# Shaping a nanobody against the Tir chaperone CesT

A phenylalanine sits in a loop of our target, its aromatic ring flanked by a glycine and an aspartate. The target is the Tir chaperone protein CesT from Chromobacterium, and the binder is a nanobody. Nothing here has been made or tested: structures and binding effects alike are computed.

Target sequence: MHDLTAFHHCAAELLRHLGFDAPQPAAGQEVVSLTVEQRFTLHLGAIDQDSWFMQADLGDALPSPSAALLERALRGNQIAARPWQPVAALDTEGRLGCWLRLPSHGVDLPMLAAALDALIAAAEDLLGQAEAALPR

Starting nanobody: QVQLVESGGGLVQAGGSLRLSCGASGTTLPPFYMGWYRQASGKQRELVASILGDRISEYADSVKGRFTISRDNAKNTVYLQMNSLKPEDTAVYYCKAKLRRGDDIYEYWGQGTQVTVSS

Structure prediction before any mutation:
Amino acid sequence: MHDLTAFHHCAAELLRHLGFDAPQPAAGQEVVSLTVEQRFTLHLGAIDQDSWFMQADLGDALPSPSAALLERALRGNQIAARPWQPVAALDTEGRLGCWLRLPSHGVDLPMLAAALDALIAAAEDLLGQAEAALPR
Amino acid sequence: QVQLVESGGGLVQAGGSLRLSCGASGTTLPPFYMGWYRQASGKQRELVASILGDRISEYADSVKGRFTISRDNAKNTVYLQMNSLKPEDTAVYYCKAKLRRGDDIYEYWGQGTQVTVSS
Repeated sequence: MHDLTAFHHCAAELLRHLGFDAPQPAAGQEVVSLTVEQRFTLHLGAIDQDSWFMQADLGDALPSPSAALLERALRGNQIAARPWQPVAALDTEGRLGCWLRLPSHGVDLPMLAAALDALIAAAEDLLGQAEAALPR
Repeated sequence: QVQLVESGGGLVQAGGSLRLSCGASGTTLPPFYMGWYRQASGKQRELVASILGDRISEYADSVKGRFTISRDNAKNTVYLQMNSLKPEDTAVYYCKAKLRRGDDIYEYWGQGTQVTVSS
């Protein structure tokens, strides 16, 4: 990834919209991260010149997701009539999360904010389902 | 009449821990943003960590995994737990808050608290 200027600008604009001061990222920084309620981490990152991603990492909150939770996550990946539909997945270490791919151009602030809201909602739904299944 | 007062600074050996506190007084509504900045001698003030409400937080890369920001809205207090401290963390640490009053946003800074990490 050679030119991160557009990514840094859009990420800073999104962070300022949320209410952060959004200091300038380091020149080579490819990922900006946020922590949600000390429960999961959000990552905004550049894939290449044409694509960015948003990802929620649930691995710390859900280190051993149950088979039932994974089946429900897969059922949630069914195509739906929504502008943004995060994809639930396991990484190579078995950490549960969800992610969106975004184009690097033609993306405005309302679009970024809607994508982030959808990602957070998907992550919270998975956490809520896991918490409801715990003995207590 | 909003005032921010930091506490918890001091001298600590490398590898040690400190917990900073910042209390906001003179307001009945919790600030929507609270954060910690630091300024080392001869350098510009830089963001360390910040939190929106009590929900979403941001950290400088140099402190991720070592520092944790948290908040008690009932006391209008923000905390910075600093673990695995390094001499590079030596600085004056400042608290910042943003309040919304009507359509206006007001920013407030504390007086700062010194943190010194010896090697």

Numbering is sequential along each chain, with no antibody scheme. That phenylalanine is target Phe20, and the site also includes a strand carrying target Leu34, Thr35 and Val36. The nanobody's second binding loop, CDR2, meets both loop and strand, while CDR1 and CDR3 meet the loop. Every mutation is in the nanobody, and each variant is built on and compared with the working design, the best so far.

## Ser50Asp + Leu52Phe + Arg55Gly

Q: In CDR2, Ser50 grazes target Phe20, Leu52 rests on target Leu18, Gly19 and Phe20, and Arg55 forms salt bridges with target Glu37 and Glu124. Consider Ser50Asp + Leu52Phe + Arg55Gly. Does it raise, lower or preserve predicted binding?

A: It lowers it sharply, and no reliable pose emerges. Placing a charge beside the ring while removing salt bridges may be too costly.

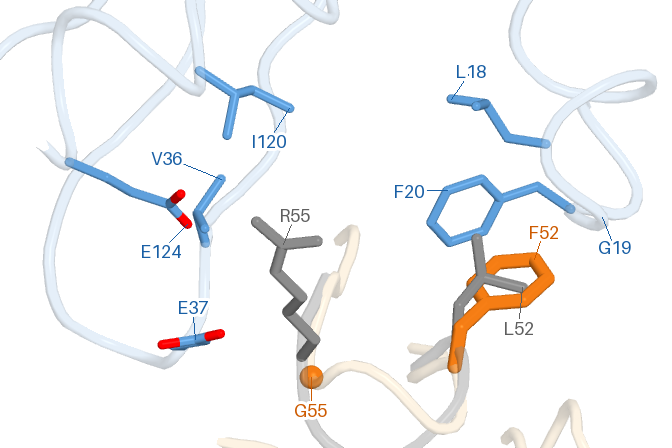
Leu52Phe + Arg55Gly overlaid on the earlier pose near target Phe20, Glu37 and Glu124, with old side chains gray, new ones orange and target residues blue. Only one of the repeated predictions is pictured each time, with dashes for its possible hydrogen bonds; a bond that most other predictions lack is treated as absent in the text.

## Phe32Tyr + Ser57Asn

Q: Phe32 in CDR1 brushes target Gly19, and Ser57 in CDR2 hydrogen-bonds to the backbone of target Thr35. How should Phe32Tyr + Ser57Asn rank against the working design?

A: Far below it in predicted binding, with its placement uncertain. Asparagine may suit strand pairing poorly, though either mutation could be responsible.

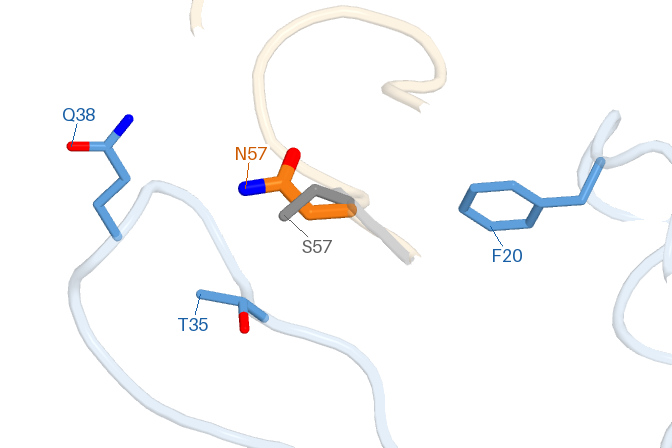
Ser57Asn overlaid on the earlier pose, near target Thr35 and Gln38.

## Leu52Phe + Ser57Tyr

Q: Binder Leu52 lies against the target loop, and Ser57 pairs with target Thr35. Is Leu52Phe + Ser57Tyr an upgrade?

A: No, it is a large predicted downgrade, without a convincing pose. The added rings may crowd CDR2. We keep the starting design.

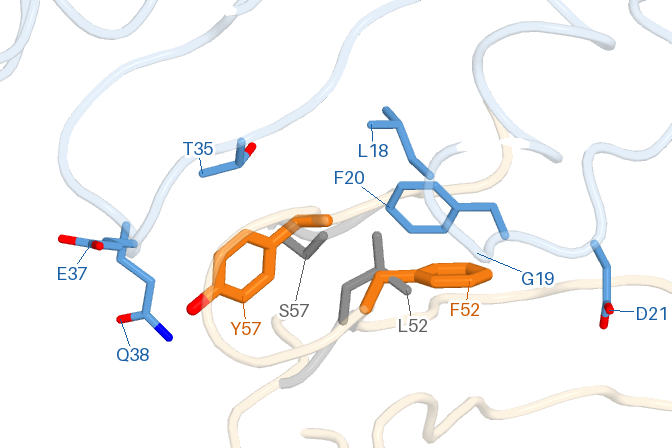
Leu52Phe + Ser57Tyr overlaid on the earlier pose, near target Phe20 and Thr35.

## Ser57Ala + Glu58Leu

Q: Binder Ser57 bonds to target Thr35, while Glu58 leans on target Phe20 and Leu34. True or false: Ser57Ala + Glu58Leu weakens predicted binding.

A: False, predicted binding strengthens, and this becomes the working design. Ala57 keeps the backbone-to-backbone bond, and Leu58 adds target Pro23 to the old contacts, although binder Tyr33 loses a hydrogen bond to target Asp21. Leucine probably suits this oily patch better than a carboxylate does.

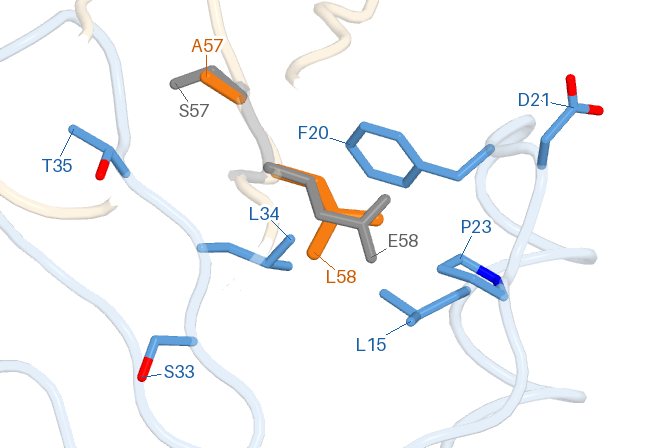
Ser57Ala + Glu58Leu beside target Phe20, Pro23, Leu34 and Thr35.

## Leu52Trp + Arg55Asn

Q: Binder Leu52 covers target Leu18 through Phe20, and Arg55 holds target Glu37 by both backbone and charge. Is Leu52Trp + Arg55Asn a gain, a loss or neutral?

A: A heavy predicted loss, with no dependable pose. As with phenylalanine, a rigid ring may fit badly at 52, but neither is tried alone.

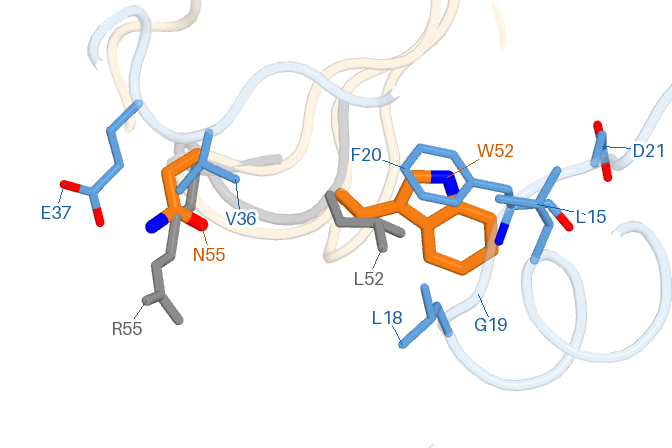
Leu52Trp + Arg55Asn overlaid on the earlier pose, near target Leu18, Phe20 and Glu37.

## Tyr33Arg + Tyr59Ile

Q: Tyr33 in CDR1 presses on target Phe20, and Tyr59 in CDR2 skims target Thr35. Can we adopt Tyr33Arg + Tyr59Ile and expect to keep binding?

A: No, predicted binding drops steeply, and the complex is poorly defined. Arginine at 33 might be uncomfortable near the binder lysines that meet the same target loop.

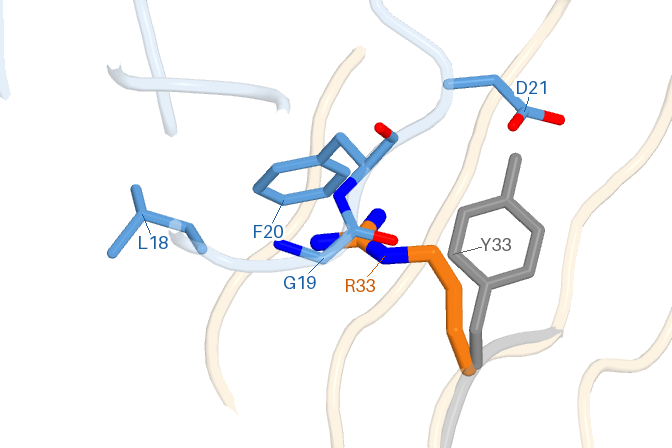
Tyr33Arg overlaid on the earlier pose, near target Phe20 and Asp21.

## Tyr33Val + Lys96Tyr

Q: Binder Tyr33 contacts target Phe20, and Lys96 in CDR3 forms a salt bridge with target Asp21. Does Tyr33Val + Lys96Tyr raise, lower or preserve predicted binding?

A: It lowers it greatly, leaving no trustworthy pose. Tyrosine cannot replace lysine's charge, so the missing salt bridge is a plausible cause.

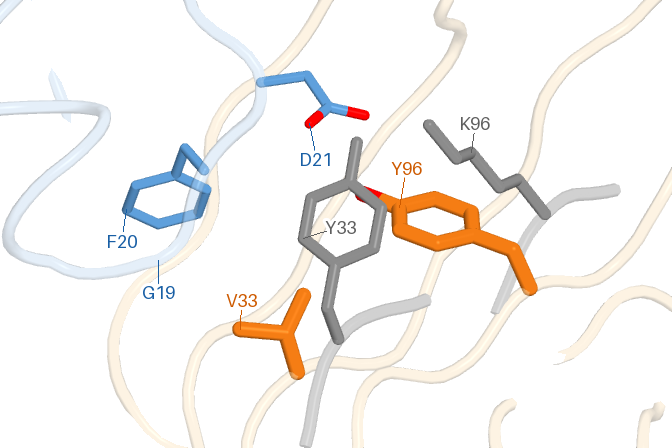
Tyr33Val + Lys96Tyr with target Gly19, Phe20 and Asp21.

## Tyr33Ser + Leu52Ala

Q: Binder Tyr33 and Leu52 both lie against target Phe20. Where should Tyr33Ser + Leu52Ala rank against the working design?

A: Above it in predicted binding, so both mutations carry forward. Ser33 hydrogen-bonds to the backbone of target Gly19, Ala52 still meets target Leu18 and Phe20, and binder Phe32 settles onto target Leu18 and Gly19. Smaller side chains may let CDR1 approach more closely.

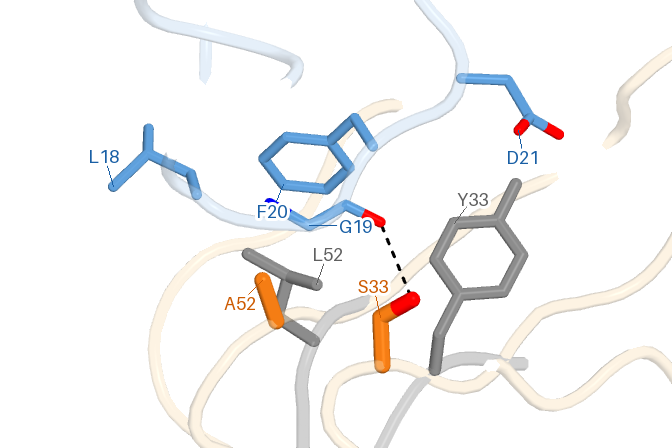
Tyr33Ser + Leu52Ala beside target Leu18, Gly19 and Phe20.

## Phe32Leu + Ser50Leu + Ile56Leu

Q: Binder Phe32 now rests on target Leu18 and Gly19, Ser50 on target Phe20, and Ile56 on target Phe20 and Leu34. Is Phe32Leu + Ser50Leu + Ile56Leu an upgrade?

A: No, a severe predicted downgrade, with the docking unresolved. Leucine may be too large at 50, though the three mutations cannot be disentangled.

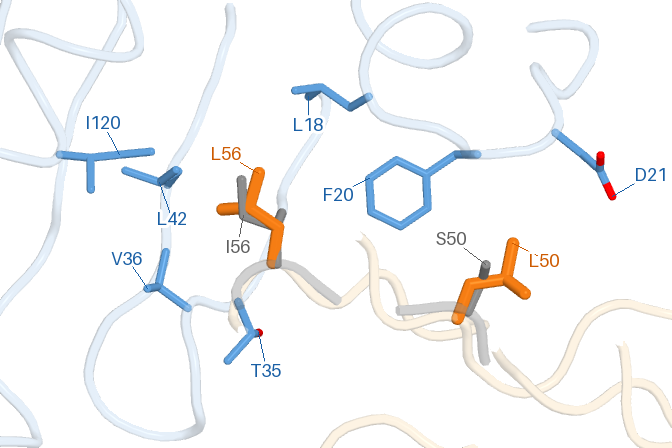
Ser50Leu + Ile56Leu with target Leu18, Phe20 and Val36.

## Ala52Arg + Arg55Lys + Ile56Met

Q: Binder Ala52 touches target Leu18 and Phe20, Arg55 pairs with target Glu37 and Glu124, and Ile56 meets target Phe20 and Leu34. True or false: Ala52Arg + Arg55Lys + Ile56Met weakens predicted binding.

A: False, it is predicted to bind more strongly and becomes the working design. Arg52 hydrogen-bonds to the backbone of target Leu18, Met56 extends to target Val36, and binder Leu58 reaches target Leu15. Lys55 gives up the salt bridges and backbone bond, so the reach of its flexible neighbours apparently outweighs those losses.

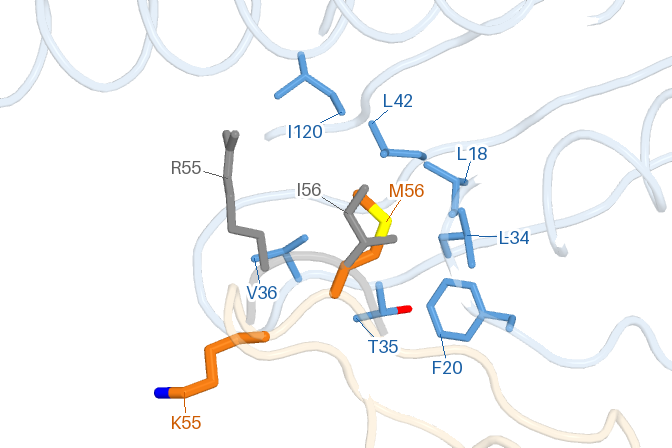
Arg55Lys + Ile56Met beside target Phe20, Leu34 and Val36.

## Ile51Glu + Lys55Arg + Leu58Ile

Q: In CDR2, Ile51 grazes target Phe20, Lys55 skims target Thr35 and Val36, and Leu58 sits among target Leu15, Phe20 and Leu34. Is Ile51Glu + Lys55Arg + Leu58Ile a gain, a loss or neutral?

A: A large predicted loss. Ile58 retains those contacts, and Arg55 regains its backbone bond to target Glu37 but approaches target Arg39. Repulsion there may contribute, as may a charge at 51, which usually faces a nanobody's core.

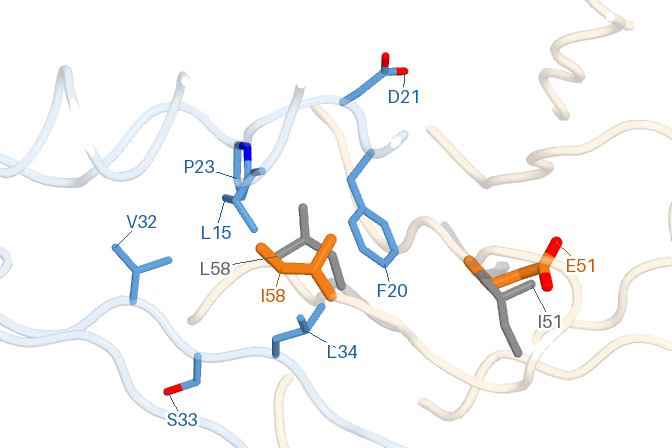
Ile51Glu + Leu58Ile with target Leu15, Phe20, Pro23 and Leu34.

## Arg52Ala + Arg101Gly

Q: Binder Arg52 bonds to target Leu18 and lies on target Phe20, while Arg101 in CDR3 has no lasting target contact. Can we adopt Arg52Ala + Arg101Gly and expect to keep binding?

A: No, predicted binding drops. Ala52 loses the hydrogen bond, binder Met56 leaves target Leu34 and Val36, and Leu58 leaves target Leu15. Arg52 may help seat CDR2, although an effect from position 101 remains possible.

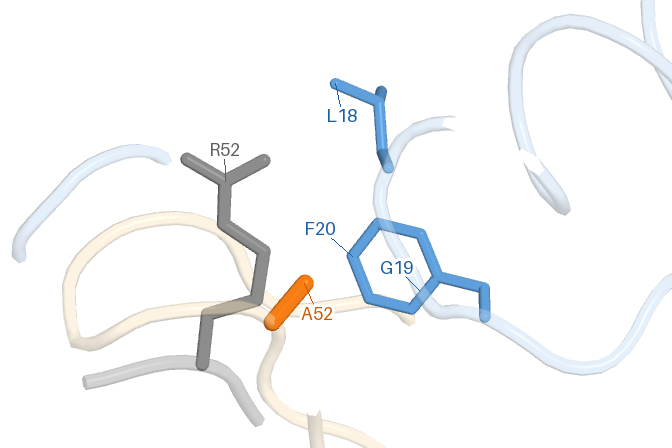
Arg52Ala beside target Leu18, Gly19 and Phe20.

## Ala57Leu + Leu58Phe

Q: Binder Ala57 pairs with target Thr35, and Leu58 contacts target Leu15, Phe20 and Leu34. Does Ala57Leu + Leu58Phe raise, lower or preserve predicted binding?

A: It lowers it sharply, and the nanobody cannot be placed reliably. Extra bulk may push the paired backbones apart.

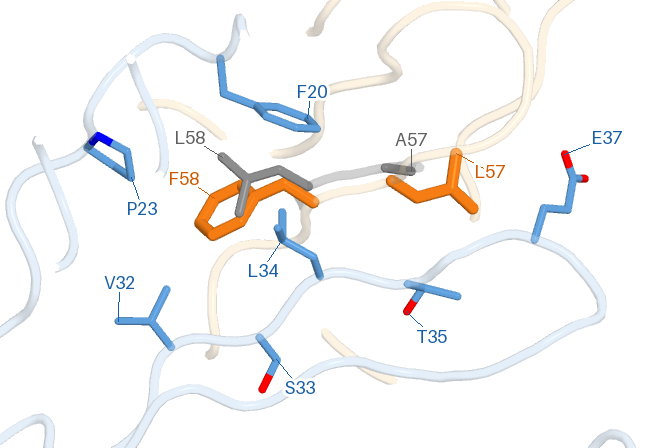
Ala57Leu + Leu58Phe with target Phe20, Leu34 and Thr35.

## Thr28Asp + Ser33Val

Q: In CDR1, Thr28 makes no consistent target contact, and Ser33 now only brushes target Gly19. How should Thr28Asp + Ser33Val rank against the working design?

A: Above it in predicted binding, and we keep both. Val33 nestles against target Gly19, while Asp28 stays unengaged. Closer packing is the likelier reason, and it suggests that the earlier valine variant suffered from Lys96Tyr or from its different surroundings.

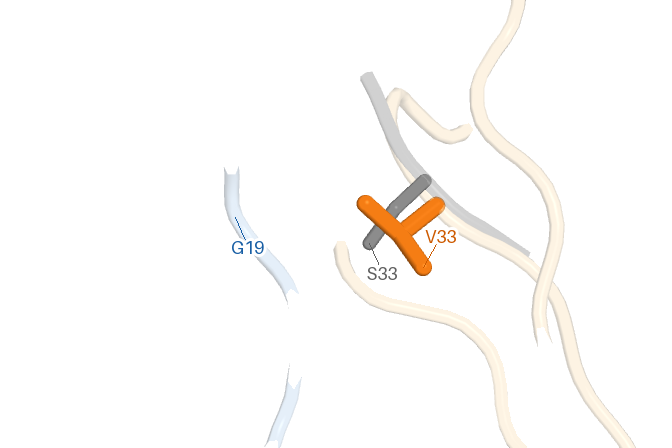
Ser33Val beside target Gly19.

## Ser50Thr + Leu58Phe

Q: Binder Ser50 and Leu58 share target Phe20, with Leu58 also on target Leu15 and Leu34. Is Ser50Thr + Leu58Phe an upgrade?

A: No, a major predicted downgrade. These contacts persist and Phe58 even adds target Pro23, so contacts do not explain the result. Crowding is one possibility.

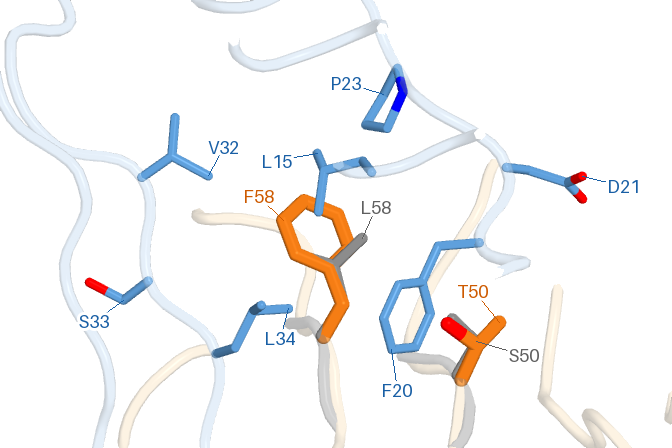
Ser50Thr + Leu58Phe with target Leu15, Phe20, Pro23 and Leu34.

## Ile51Gly + Tyr59Leu

Q: Binder Ile51 and Tyr59 make glancing contact with target Phe20 and Thr35, respectively. True or false: Ile51Gly + Tyr59Leu weakens predicted binding.

A: True, predicted binding weakens. Both contacts stay faint and binder Lys55 gains a backbone bond to target Glu37, so the interface offers no explanation. The old side chains may support CDR2 from within.

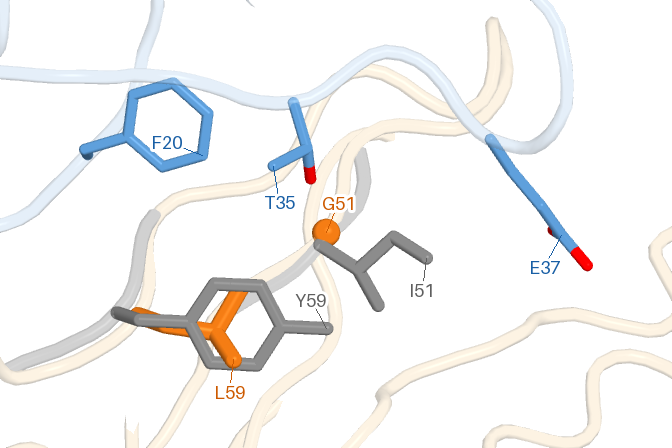
Ile51Gly + Tyr59Leu with target Phe20, Thr35 and Glu37.

## Phe32Leu + Leu58Phe + Lys98Tyr

Q: Binder Phe32 grazes target Gly19, and Leu58 meets target Leu15, Phe20 and Leu34. Lys98 in CDR3 bonds to target Gly19's backbone and pairs with target Asp21. Can we adopt Phe32Leu + Leu58Phe + Lys98Tyr and expect to keep binding?

A: No, predicted binding falls steeply. The pose changes: Leu32 disengages, Phe58 lands on target Leu109, and Tyr98 meets target Leu18 and Asp117. Losing the lysine while enlarging 58 may undo the original fit.

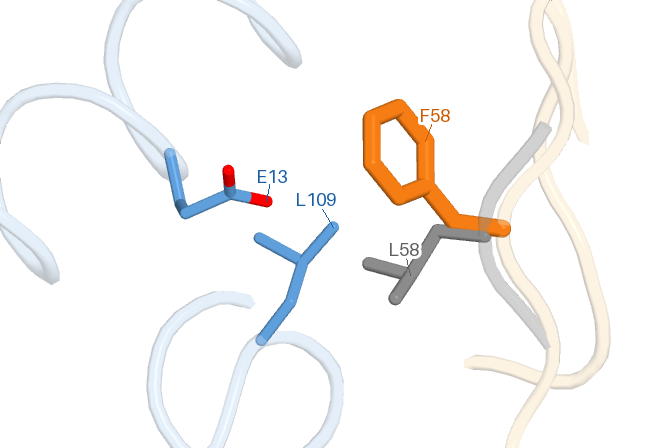
Leu58Phe near target Glu13 and Leu109, with the old binder overlaid on the new pose.

## What this target wants

The best design is the one completed by Thr28Asp + Ser33Val. It is predicted to bind far better than the start, with a confidently modelled interface, and differs from it by Thr28Asp + Tyr33Val + Leu52Arg + Arg55Lys + Ile56Met + Ser57Ala + Glu58Leu.

Final nanobody: QVQLVESGGGLVQAGGSLRLSCGASGTDLPPFVMGWYRQASGKQRELVASIRGDKMALYADSVKGRFTISRDNAKNTVYLQMNSLKPEDTAVYYCKAKLRRGDDIYEYWGQGTQVTVSS

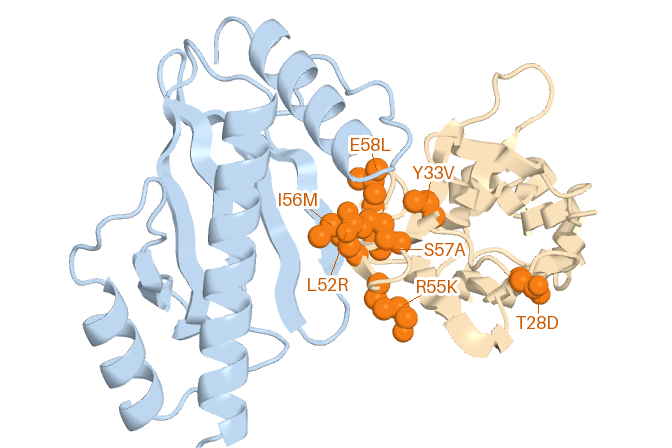
The whole final complex, with the target pale blue, the binder pale orange and side chains that differ from the start as orange spheres.

The predictions favor surrounding target Phe20 with a small serine at binder position 50, a flexible arginine at 52 that also bonds to the target backbone, and methionine at 56 and leucine at 58 to cover target Leu15, Leu34 and Val36. They favor a small residue at 57, pairing backbones with target Thr35, and a compact valine at 33 against target Gly19. Binder Lys96, Lys98 and framework Tyr37 supply charge and hydrogen bonding to target Asp21, while framework Leu47 covers target Pro23. The salt bridges from binder position 55 appear dispensable.

Because mutations always come in groups here, the warnings are inferences. The predictions disfavor variants with aromatic rings at 52 or 58, larger side chains at 50 or 57, glycine or glutamate at 51, or tyrosine in place of either lysine facing target Asp21.